Designing a minibinder against an HTH hxlR-type domain-containing protein

The target is an HTH hxlR-type domain-containing protein, modelled with this sequence: MRETCVPTGVELKDTGFGYTLSLIGGKYKMIILYWLAEKKVMRHNELKRSIGTISFKTLSLMLKELEADDLIIRKEFPQVPPKVEYSLTERGLSLIPLLNMICDWGEKNSLQPQEGVKKQA

The starting binder has this sequence: SKKQKERMDLLLHLAKTAGKETKEKVLSVVGKYVDPDDKETAEEAFELVENNEADIIDPGVLNEFLFNALYKAEEKGKDVSEAYEFIRELANQ

Here is the predicted structure of the unmutated complex.
């Protein structure tokens, strides 16, 4: 069993932790993957609106990177009306248990709406 | 319909082949047809024009956005033929 995922004298990029960070790190990649797991298939603007705070540029870049890393599938339908759909690969699906653990930790350790709700005086 | 397929093919061709300046001109024209009460589409159109993001966005996604913006306008009774004539002229440059 590994005693640390961040061994001394090894650059971060060369660790298992660093590799995973390179695939899904940053502000948006994990939430994109999670929405795709939730909805199975989504269009670009559905993702943009679900996330709420992401620009077209950033979402397009994140989706291009996720596709290049074989985490999502881009499917283009040259039909009328035209559409582009995104979904998870098998590799992308394999990350969802990790993301569920992240979500579970956040729910247990953050302020909840009920805990933060205040009655008006 | 055959007319809508020709429009889609035109927009896709532009999205794949046009330079940044041409894409920005197309977005500016299409943006005029977006209903300001469709706040999400209006905000997206403004973002694409003002931030010069058209060149970076996926061409299929740009085609989807442009087609649907004009399609929605036409459903609401606007005449979009002038926009498509302008877009065709840009495609011939």
């Amino acid at each position: 069993m590994r005693e640390t995922c961040v061994p001394t004298g090894v650059e971060l990029k060369d660790t298992g932790f660093g590799y995973t960070l390179s695939l899904i790190g940053g502000k948006y990649k994990m939430i994109i993957l999670y929405w795709l797991a939730e909805k199975k298939v989504m269009r670009h603007n559905e993702l943009k609106r679900s996330i709420g705070t992401i620009s077209f540029k950033t979402l397009s870049l994140m989706l291009k990177e996720l596709e290049a890393d074989d985490l999502i599938i881009r499917k283009e339908f040259p039909q009328v009306p035209p559409k582009v759909e995104y979904s998870l690969t098998e590799r992308g699906l394999s990350l969802i248990p990790l993301l569920n653990m992240i979500c579970d930790w956040g729910e247990k350790n953050s302020l909840q709406p009920q805990e933060g709700v205040k009655k008006q005086a | 319909s055959k007319k809508q397929k020709e429009r889609m093919d035109l927009l896709l061709h532009l999205a794949k082949t046009a330079g940044k300046e041409t894409k920005e001109k197309v977005l500016s024209v299409v943006g005029k047809y977006v209903d300001p009460d469709d706040k999400e589409t209006a905000e997206e159109a403004f973002e694409l024009v003002e931030n010069n993001e058209a060149d970076i966005i996926d061409p299929g996604v740009l085609n989807e956005f442009l087609f649907n913006a004009l399609y929605k306008a036409e459903e609401k009774g606007k005449d979009v033929s002038e926009a498509y004539e302008f877009i065709r002229e840009l495609a011939n440059q």

Every structure and every effect on binding described here comes from computation, not from measurement.

Variant 1. Q: Binder Glu64, in helix 4, forms a salt bridge with target Arg43, lies against Pro82 and Lys83, and hydrogen-bonds to the Val84 backbone. What does Glu64Ser do? A: It is predicted to be deleterious, so the starting design remains the running best. Serine reaches only target Pro82, touching it and bonding to its backbone, and binder Glu44 and Asn63 also lose contacts. The site probably needs glutamate's length and charge to engage Arg43 and Val84 together.

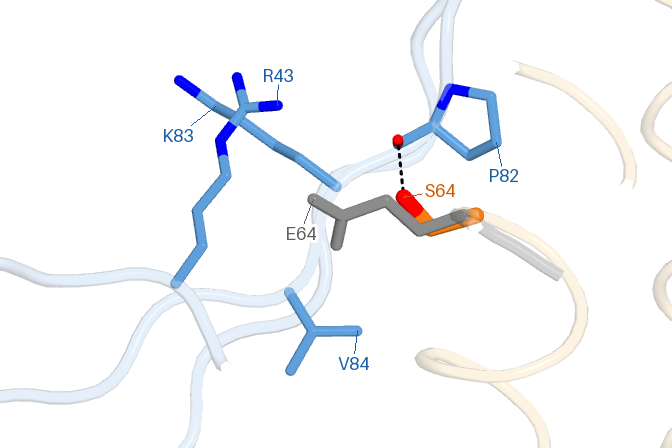
Glu64Ser beside target Arg43, Pro82, Lys83 and Val84, with the old side chain gray, the new one orange and the target's residues blue. Dashes in these pictures mark polar contacts in a single prediction; the description keeps to bonds found in a majority of the models.

Variant 2. Q: Binder Asn63, also in helix 4, rests against target Pro82. How does Asn63Met fare? A: It is computed to be strongly unfavorable and is dropped. The binder can no longer be placed reliably on the target, so there are no new contacts to interpret. A longer, less polar side chain may fit poorly here.

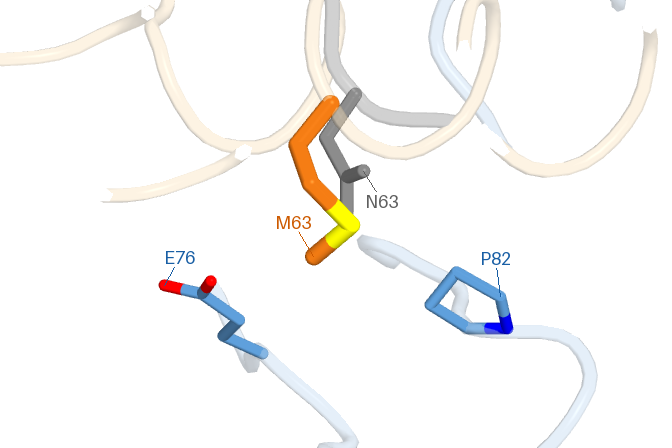
Asn63Met with target Glu76 and Pro82.

Variant 3. Q: Binder Ala45 in helix 3 and Glu82 in helix 5 have no consistent contact with the target. What follows from Ala45Met with Glu82Ala? A: The pair is predicted to be beneficial and gives the new running best. Neither new residue touches the target consistently, and binder Glu47 loses its contact with target Ser55. The contacts do not explain the gain, and neither change can be credited alone.

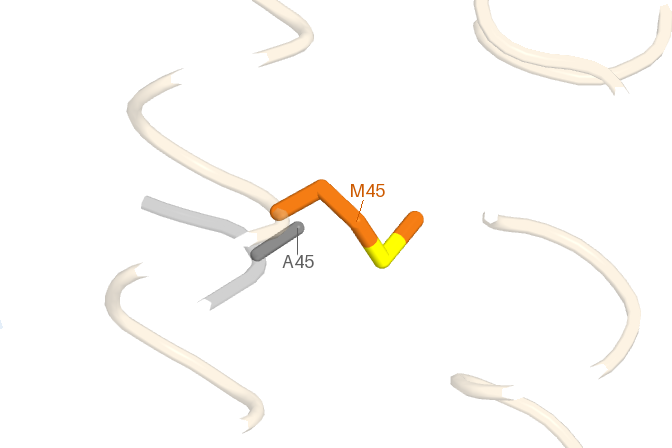
Ala45Met, with no target residue near enough to draw.

Variant 4. Q: Binder Leu12 in helix 1 grazes target Glu76, and binder Phe65 in helix 4 grazes target Asn45. What happens with Leu12Val and Phe65Val? A: This variant is predicted to be very harmful and is set aside. Val12 has no stable target contact, Val65 still brushes Asn45, and binder Glu44 comes away from target Phe56. Shrinking two hydrophobic side chains may loosen the binder's own packing.

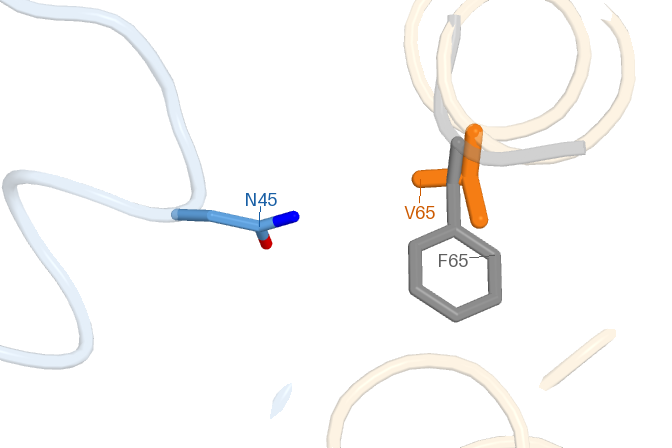
Phe65Val with target Asn45.

Variant 5. Q: Binder Asp58, in a loop, forms a salt bridge with target Arg74, while binder Leu12 just reaches target Glu76. What about Leu12Arg with Asp58Leu? A: The combination is predicted to be strongly deleterious, gives no trustworthy bound arrangement and is discarded. Leucine cannot pair with the charge of Arg74, a plausible cause, although Arg12 may also contribute.

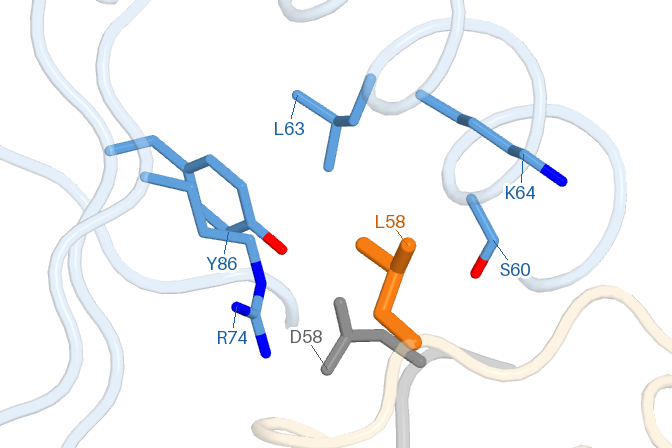
Asp58Leu among target Ser60, Leu63, Lys64, Arg74 and Tyr86.

Variant 6. Q: Binder Glu47 in helix 3 pairs with target Lys48 and touches Phe56, while binder Glu64 holds target Arg43 and the stretch from Pro82 to Val84. How do Glu47Phe and Glu64Trp fare? A: They are computed to be highly unfavorable and are not kept. The binder's placement becomes uncertain. Replacing two acids with bulky aromatics probably sacrifices both salt bridges and may crowd the interface.

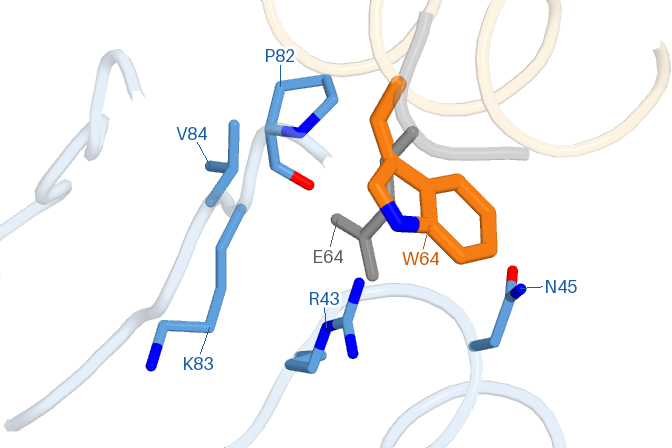
Glu64Trp with target Arg43, Asn45, Pro82, Lys83 and Val84.

Variant 7. Q: In helix 1, binder Lys5 now only brushes target Val80, and binder Met8 lies against target Gln79, Val80 and Pro82. What do Lys5Glu and Met8Arg do? A: Together they are predicted to be helpful, and both join the running best. Glu5 settles against Val80, while Arg8 touches target Pro78, Val80 and Pro82 and hydrogen-bonds to the Pro78 backbone. Arginine may suit this loop because its long stem packs like methionine while its tip donates a hydrogen bond, but the two changes are not separated here.

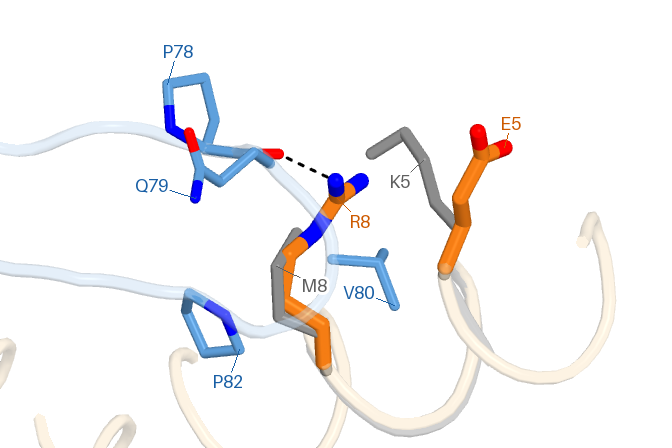
Met8Arg and Lys5Glu with target Pro78, Gln79, Val80 and Pro82.

Variant 8. Q: In helix 4, binder Phe65 lightly touches target Asn45, and binder Phe67 covers target Val80, Pro81 and Pro82. What comes of Phe65Ala with Phe67Tyr? A: The pair is predicted to be very harmful, and the running best stands. Tyr67 keeps the same partners, while Ala65 has none. Binder Glu44, Glu47 and Glu53 lose contacts with target Phe56 or Lys57, and new contacts at target Lys48, Lys57 and Lys64 do not compensate. As in variant 4, losing the Phe65 ring may disturb the fold, though neither variant isolates it.

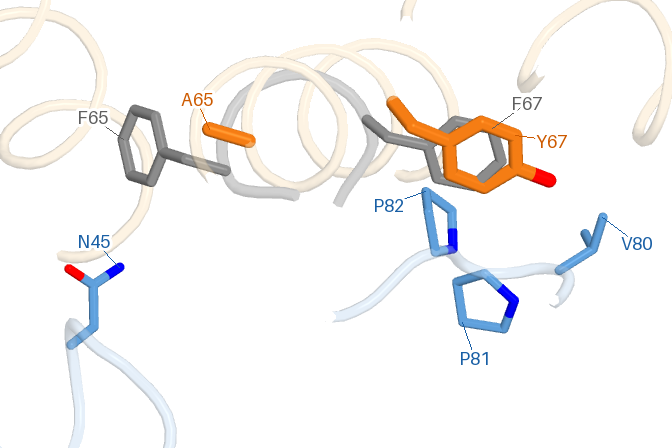
Phe67Tyr and Phe65Ala with target Asn45, Val80, Pro81 and Pro82.

Variant 9. Q: Binder Arg8 bonds to target Pro78 and lies along its loop, while binder Leu12 skims target Glu76. What is the effect of Arg8Ala with Leu12His? A: It is computed to be strongly unfavorable, and neither change is kept. His12 hydrogen-bonds to Glu76 and touches Pro78, but Ala8 retains only target Pro82. The new bond apparently cannot repay the loss of arginine's reach, leucine's hydrophobic packing, or both.

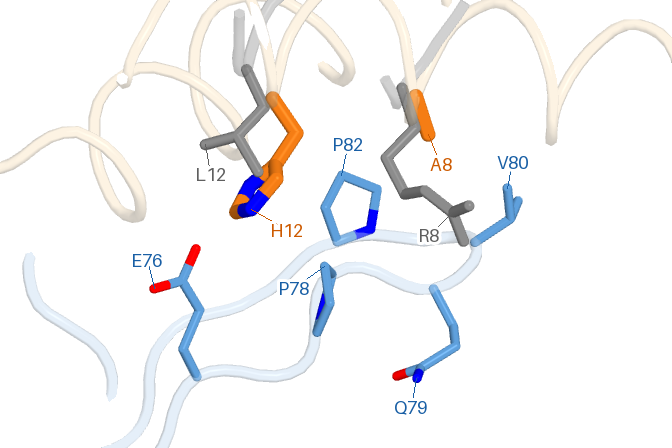
Arg8Ala and Leu12His with target Glu76, Pro78, Gln79, Val80 and Pro82.

Variant 10. Q: Binder Pro36, in helix 3, makes no lasting contact with the target. What does Pro36Glu do? A: It is predicted to be beneficial and is carried forward. Glu36 also stays off the target, but contacts along its helix rearrange. Binder Asp38 bonds to target Asn45, binder Thr41 meets target Phe56, and binder Glu44 trades Asn45 for a salt bridge with target Lys48. Binder Glu40 lets go of target Arg49. The benefit seems indirect, perhaps because removing a rigid proline lets the helix sit differently.

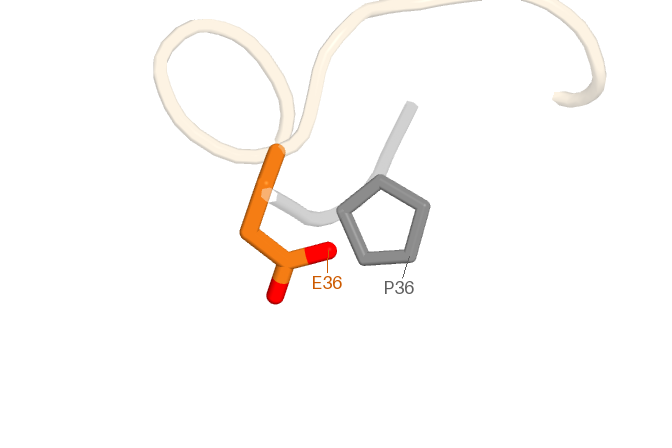
Pro36Glu, with the old binder overlaid on the new pose and no target residue near enough to draw.

Variant 11. Q: Binder Glu40, in helix 3, now only grazes target Lys48. How does Glu40Asp compare? A: It is predicted to be neutral, so the running best keeps Glu40. The shorter aspartate has no regular target contact, and there is probably little to lose at so marginal a position.

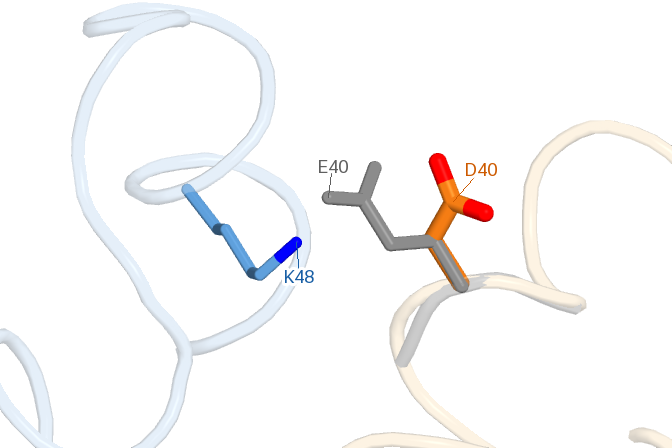
Glu40Asp with target Lys48.

Variant 12. Q: Binder Gln4 in helix 1 touches target Val80, and binder Glu64 still links target Arg43 with the Val84 backbone. What happens with Gln4Arg and Glu64His? A: This variant is predicted to be severely deleterious and is dropped. No dependable model of the complex emerges. Histidine lacks glutamate's negative charge, as do the serine and tryptophan tried earlier, which suggests a shared cause, although Arg4 cannot be ruled out.

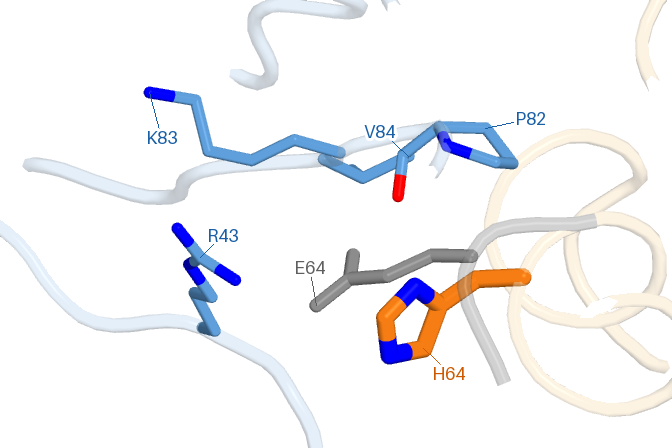
Glu64His with target Arg43, Pro82, Lys83 and Val84.

Variant 13. Q: Binder Asn63 still sits against target Pro82. What does Asn63Tyr bring? A: The change is computed to be highly unfavorable and is rejected. As with methionine, the binder's position on the target is left unresolved. Both replacements are larger and more hydrophobic than asparagine, so the site may require a small polar residue.

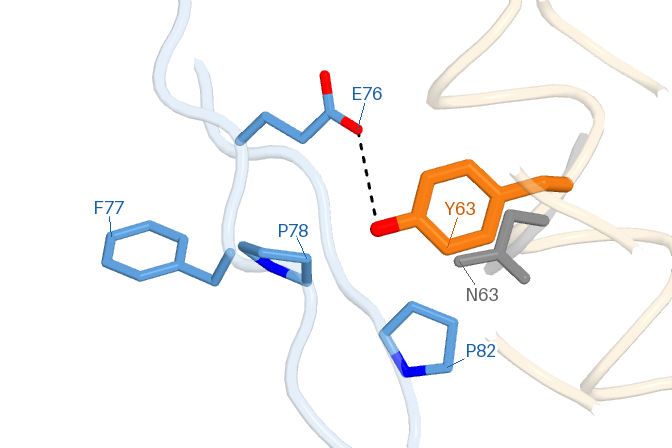
Asn63Tyr with target Glu76, Phe77, Pro78 and Pro82.

Variant 14. Q: Binder Glu53, in a loop, forms a salt bridge with target Lys57. What follows from Glu53Gln? A: It is predicted to be harmless but brings no clear gain, so Glu53 stays. Glutamine gives up the bridge and only brushes Lys57. This charge pair seems to contribute little, as is common when water competes for both partners.

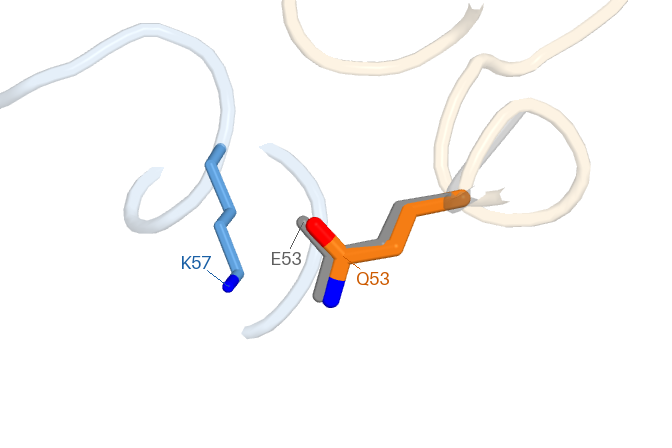
Glu53Gln with target Lys57.

Variant 15. Q: In the same loop, the backbone of binder Asp55 hydrogen-bonds to target Lys64, and binder Ile57 rests on target Phe56. How do Asp55Tyr and Ile57Phe fare? A: They are predicted to be very harmful and are not adopted. Phe57 still meets Phe56, but Tyr55 loses the backbone bond. Binder Asp38, Thr41 and Glu44 lose the contacts gained in variant 10, while Glu40 and Glu44 pair with target Arg49. The added bulk may reshape the loop and displace helix 3.

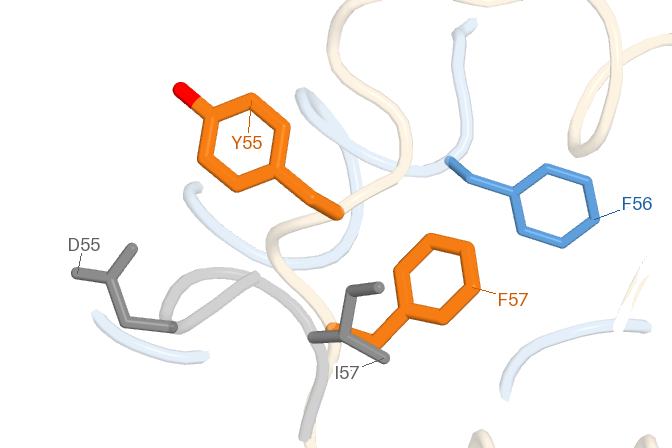
Ile57Phe and Asp55Tyr with target Phe56.

Variant 16. Q: Binder Glu44 in helix 3 pairs with target Lys48, touches Phe56 and bonds to its backbone. Binder Ile56 in the loop touches target Lys57 and Leu61, and its own backbone bonds to target Lys64. What do Glu44Arg and Ile56Met do? A: The pair is computed to be strongly unfavorable, leaving the running best unchanged. Arg44 bonds to target Asn45 and still touches Phe56, but puts a positive charge beside Lys48. Met56 keeps only Lys57, and binder Thr41 and Met45 come off Phe56. Charge repulsion and poorer packing probably outweigh the salt bridges gained by binder Glu40 and Glu47.

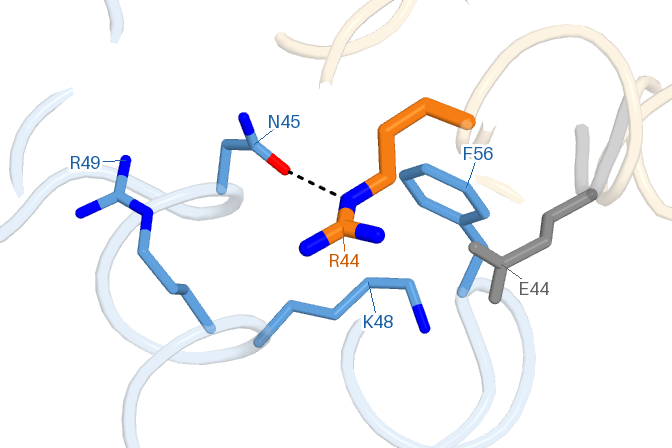
Glu44Arg with target Asn45, Lys48, Arg49 and Phe56, the old binder overlaid on the new pose.

Variant 17. Q: Binder Thr41 in helix 3 bonds to target Lys48 and touches Phe56, while binder Phe67 covers target Val80, Pro81 and Pro82. What about Thr41Met with Phe67Met? A: The result is predicted to be neutral, and neither change is carried forward. Met41 lies against target Asn45 and Phe56, and Met67 keeps both prolines but not Val80. Binder Glu40, Asn68 and Tyr71 gain contacts while Arg8, Asp38 and Asn63 lose some, so the effects may roughly cancel.

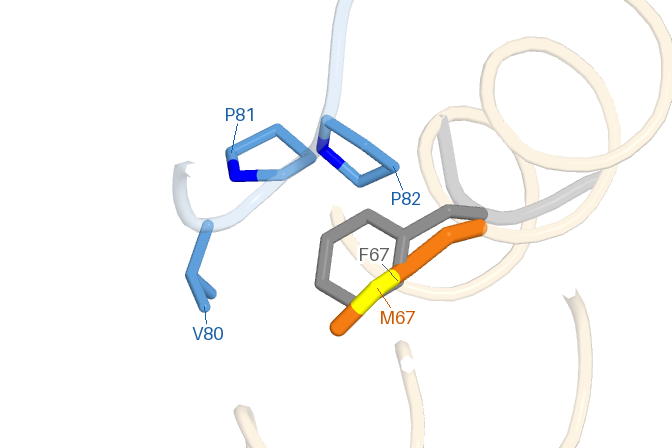
Phe67Met with target Val80, Pro81 and Pro82.

The overall best design is variant 10, which carries Lys5Glu, Met8Arg, Pro36Glu, Ala45Met and Glu82Ala and is computed to be far more favorable than the start. Its sequence is: SKKQEERRDLLLHLAKTAGKETKEKVLSVVGKYVDEDDKETAEEMFELVENNEADIIDPGVLNEFLFNALYKAEEKGKDVSAAYEFIRELANQ

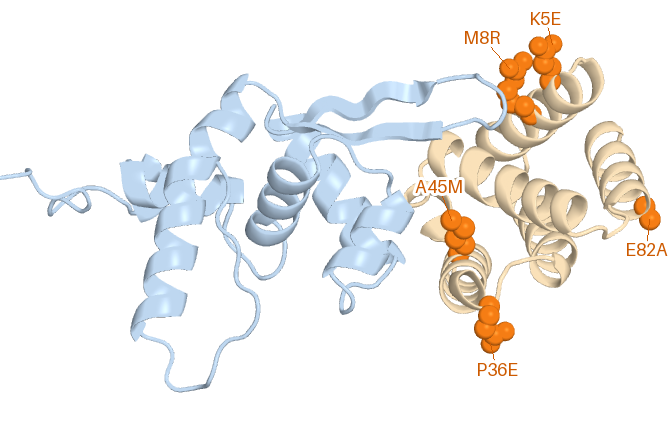
The whole final complex, with the target pale blue, the binder pale orange and the side chains that differ from the start shown as orange spheres.

The predictions favor a binder that meets this target's basic residues with acids. The clearest case is binder Glu64 at target Arg43. Paired changes also support binder Asp58 at target Arg74 and binder Glu44 at target Lys48, whereas the bridge to target Lys57 appears dispensable.

They also favor covering two nonpolar patches. Target Phe56 is surrounded by binder Thr41, Met45, Leu48, Ile57 and Val61, with binder Ile56 nearby on target Leu61. The target loop from Pro78 to Pro82 takes a long hydrogen-bond donor at binder position 8 and a sizeable hydrophobic side chain at 67, flanked by binder Gln4, Glu5 and Tyr71. Away from the contact surface, glutamate is preferred to proline at binder position 36.

The predictions argue against bulk at binder position 63 and against losing the acid at 64. Less certainly, because these changes come in pairs, they disfavor a positive charge at binder position 44, aromatics at 55 and 57, and replacing Leu12 or Phe65, which scarcely reach the target but may hold the binder in shape.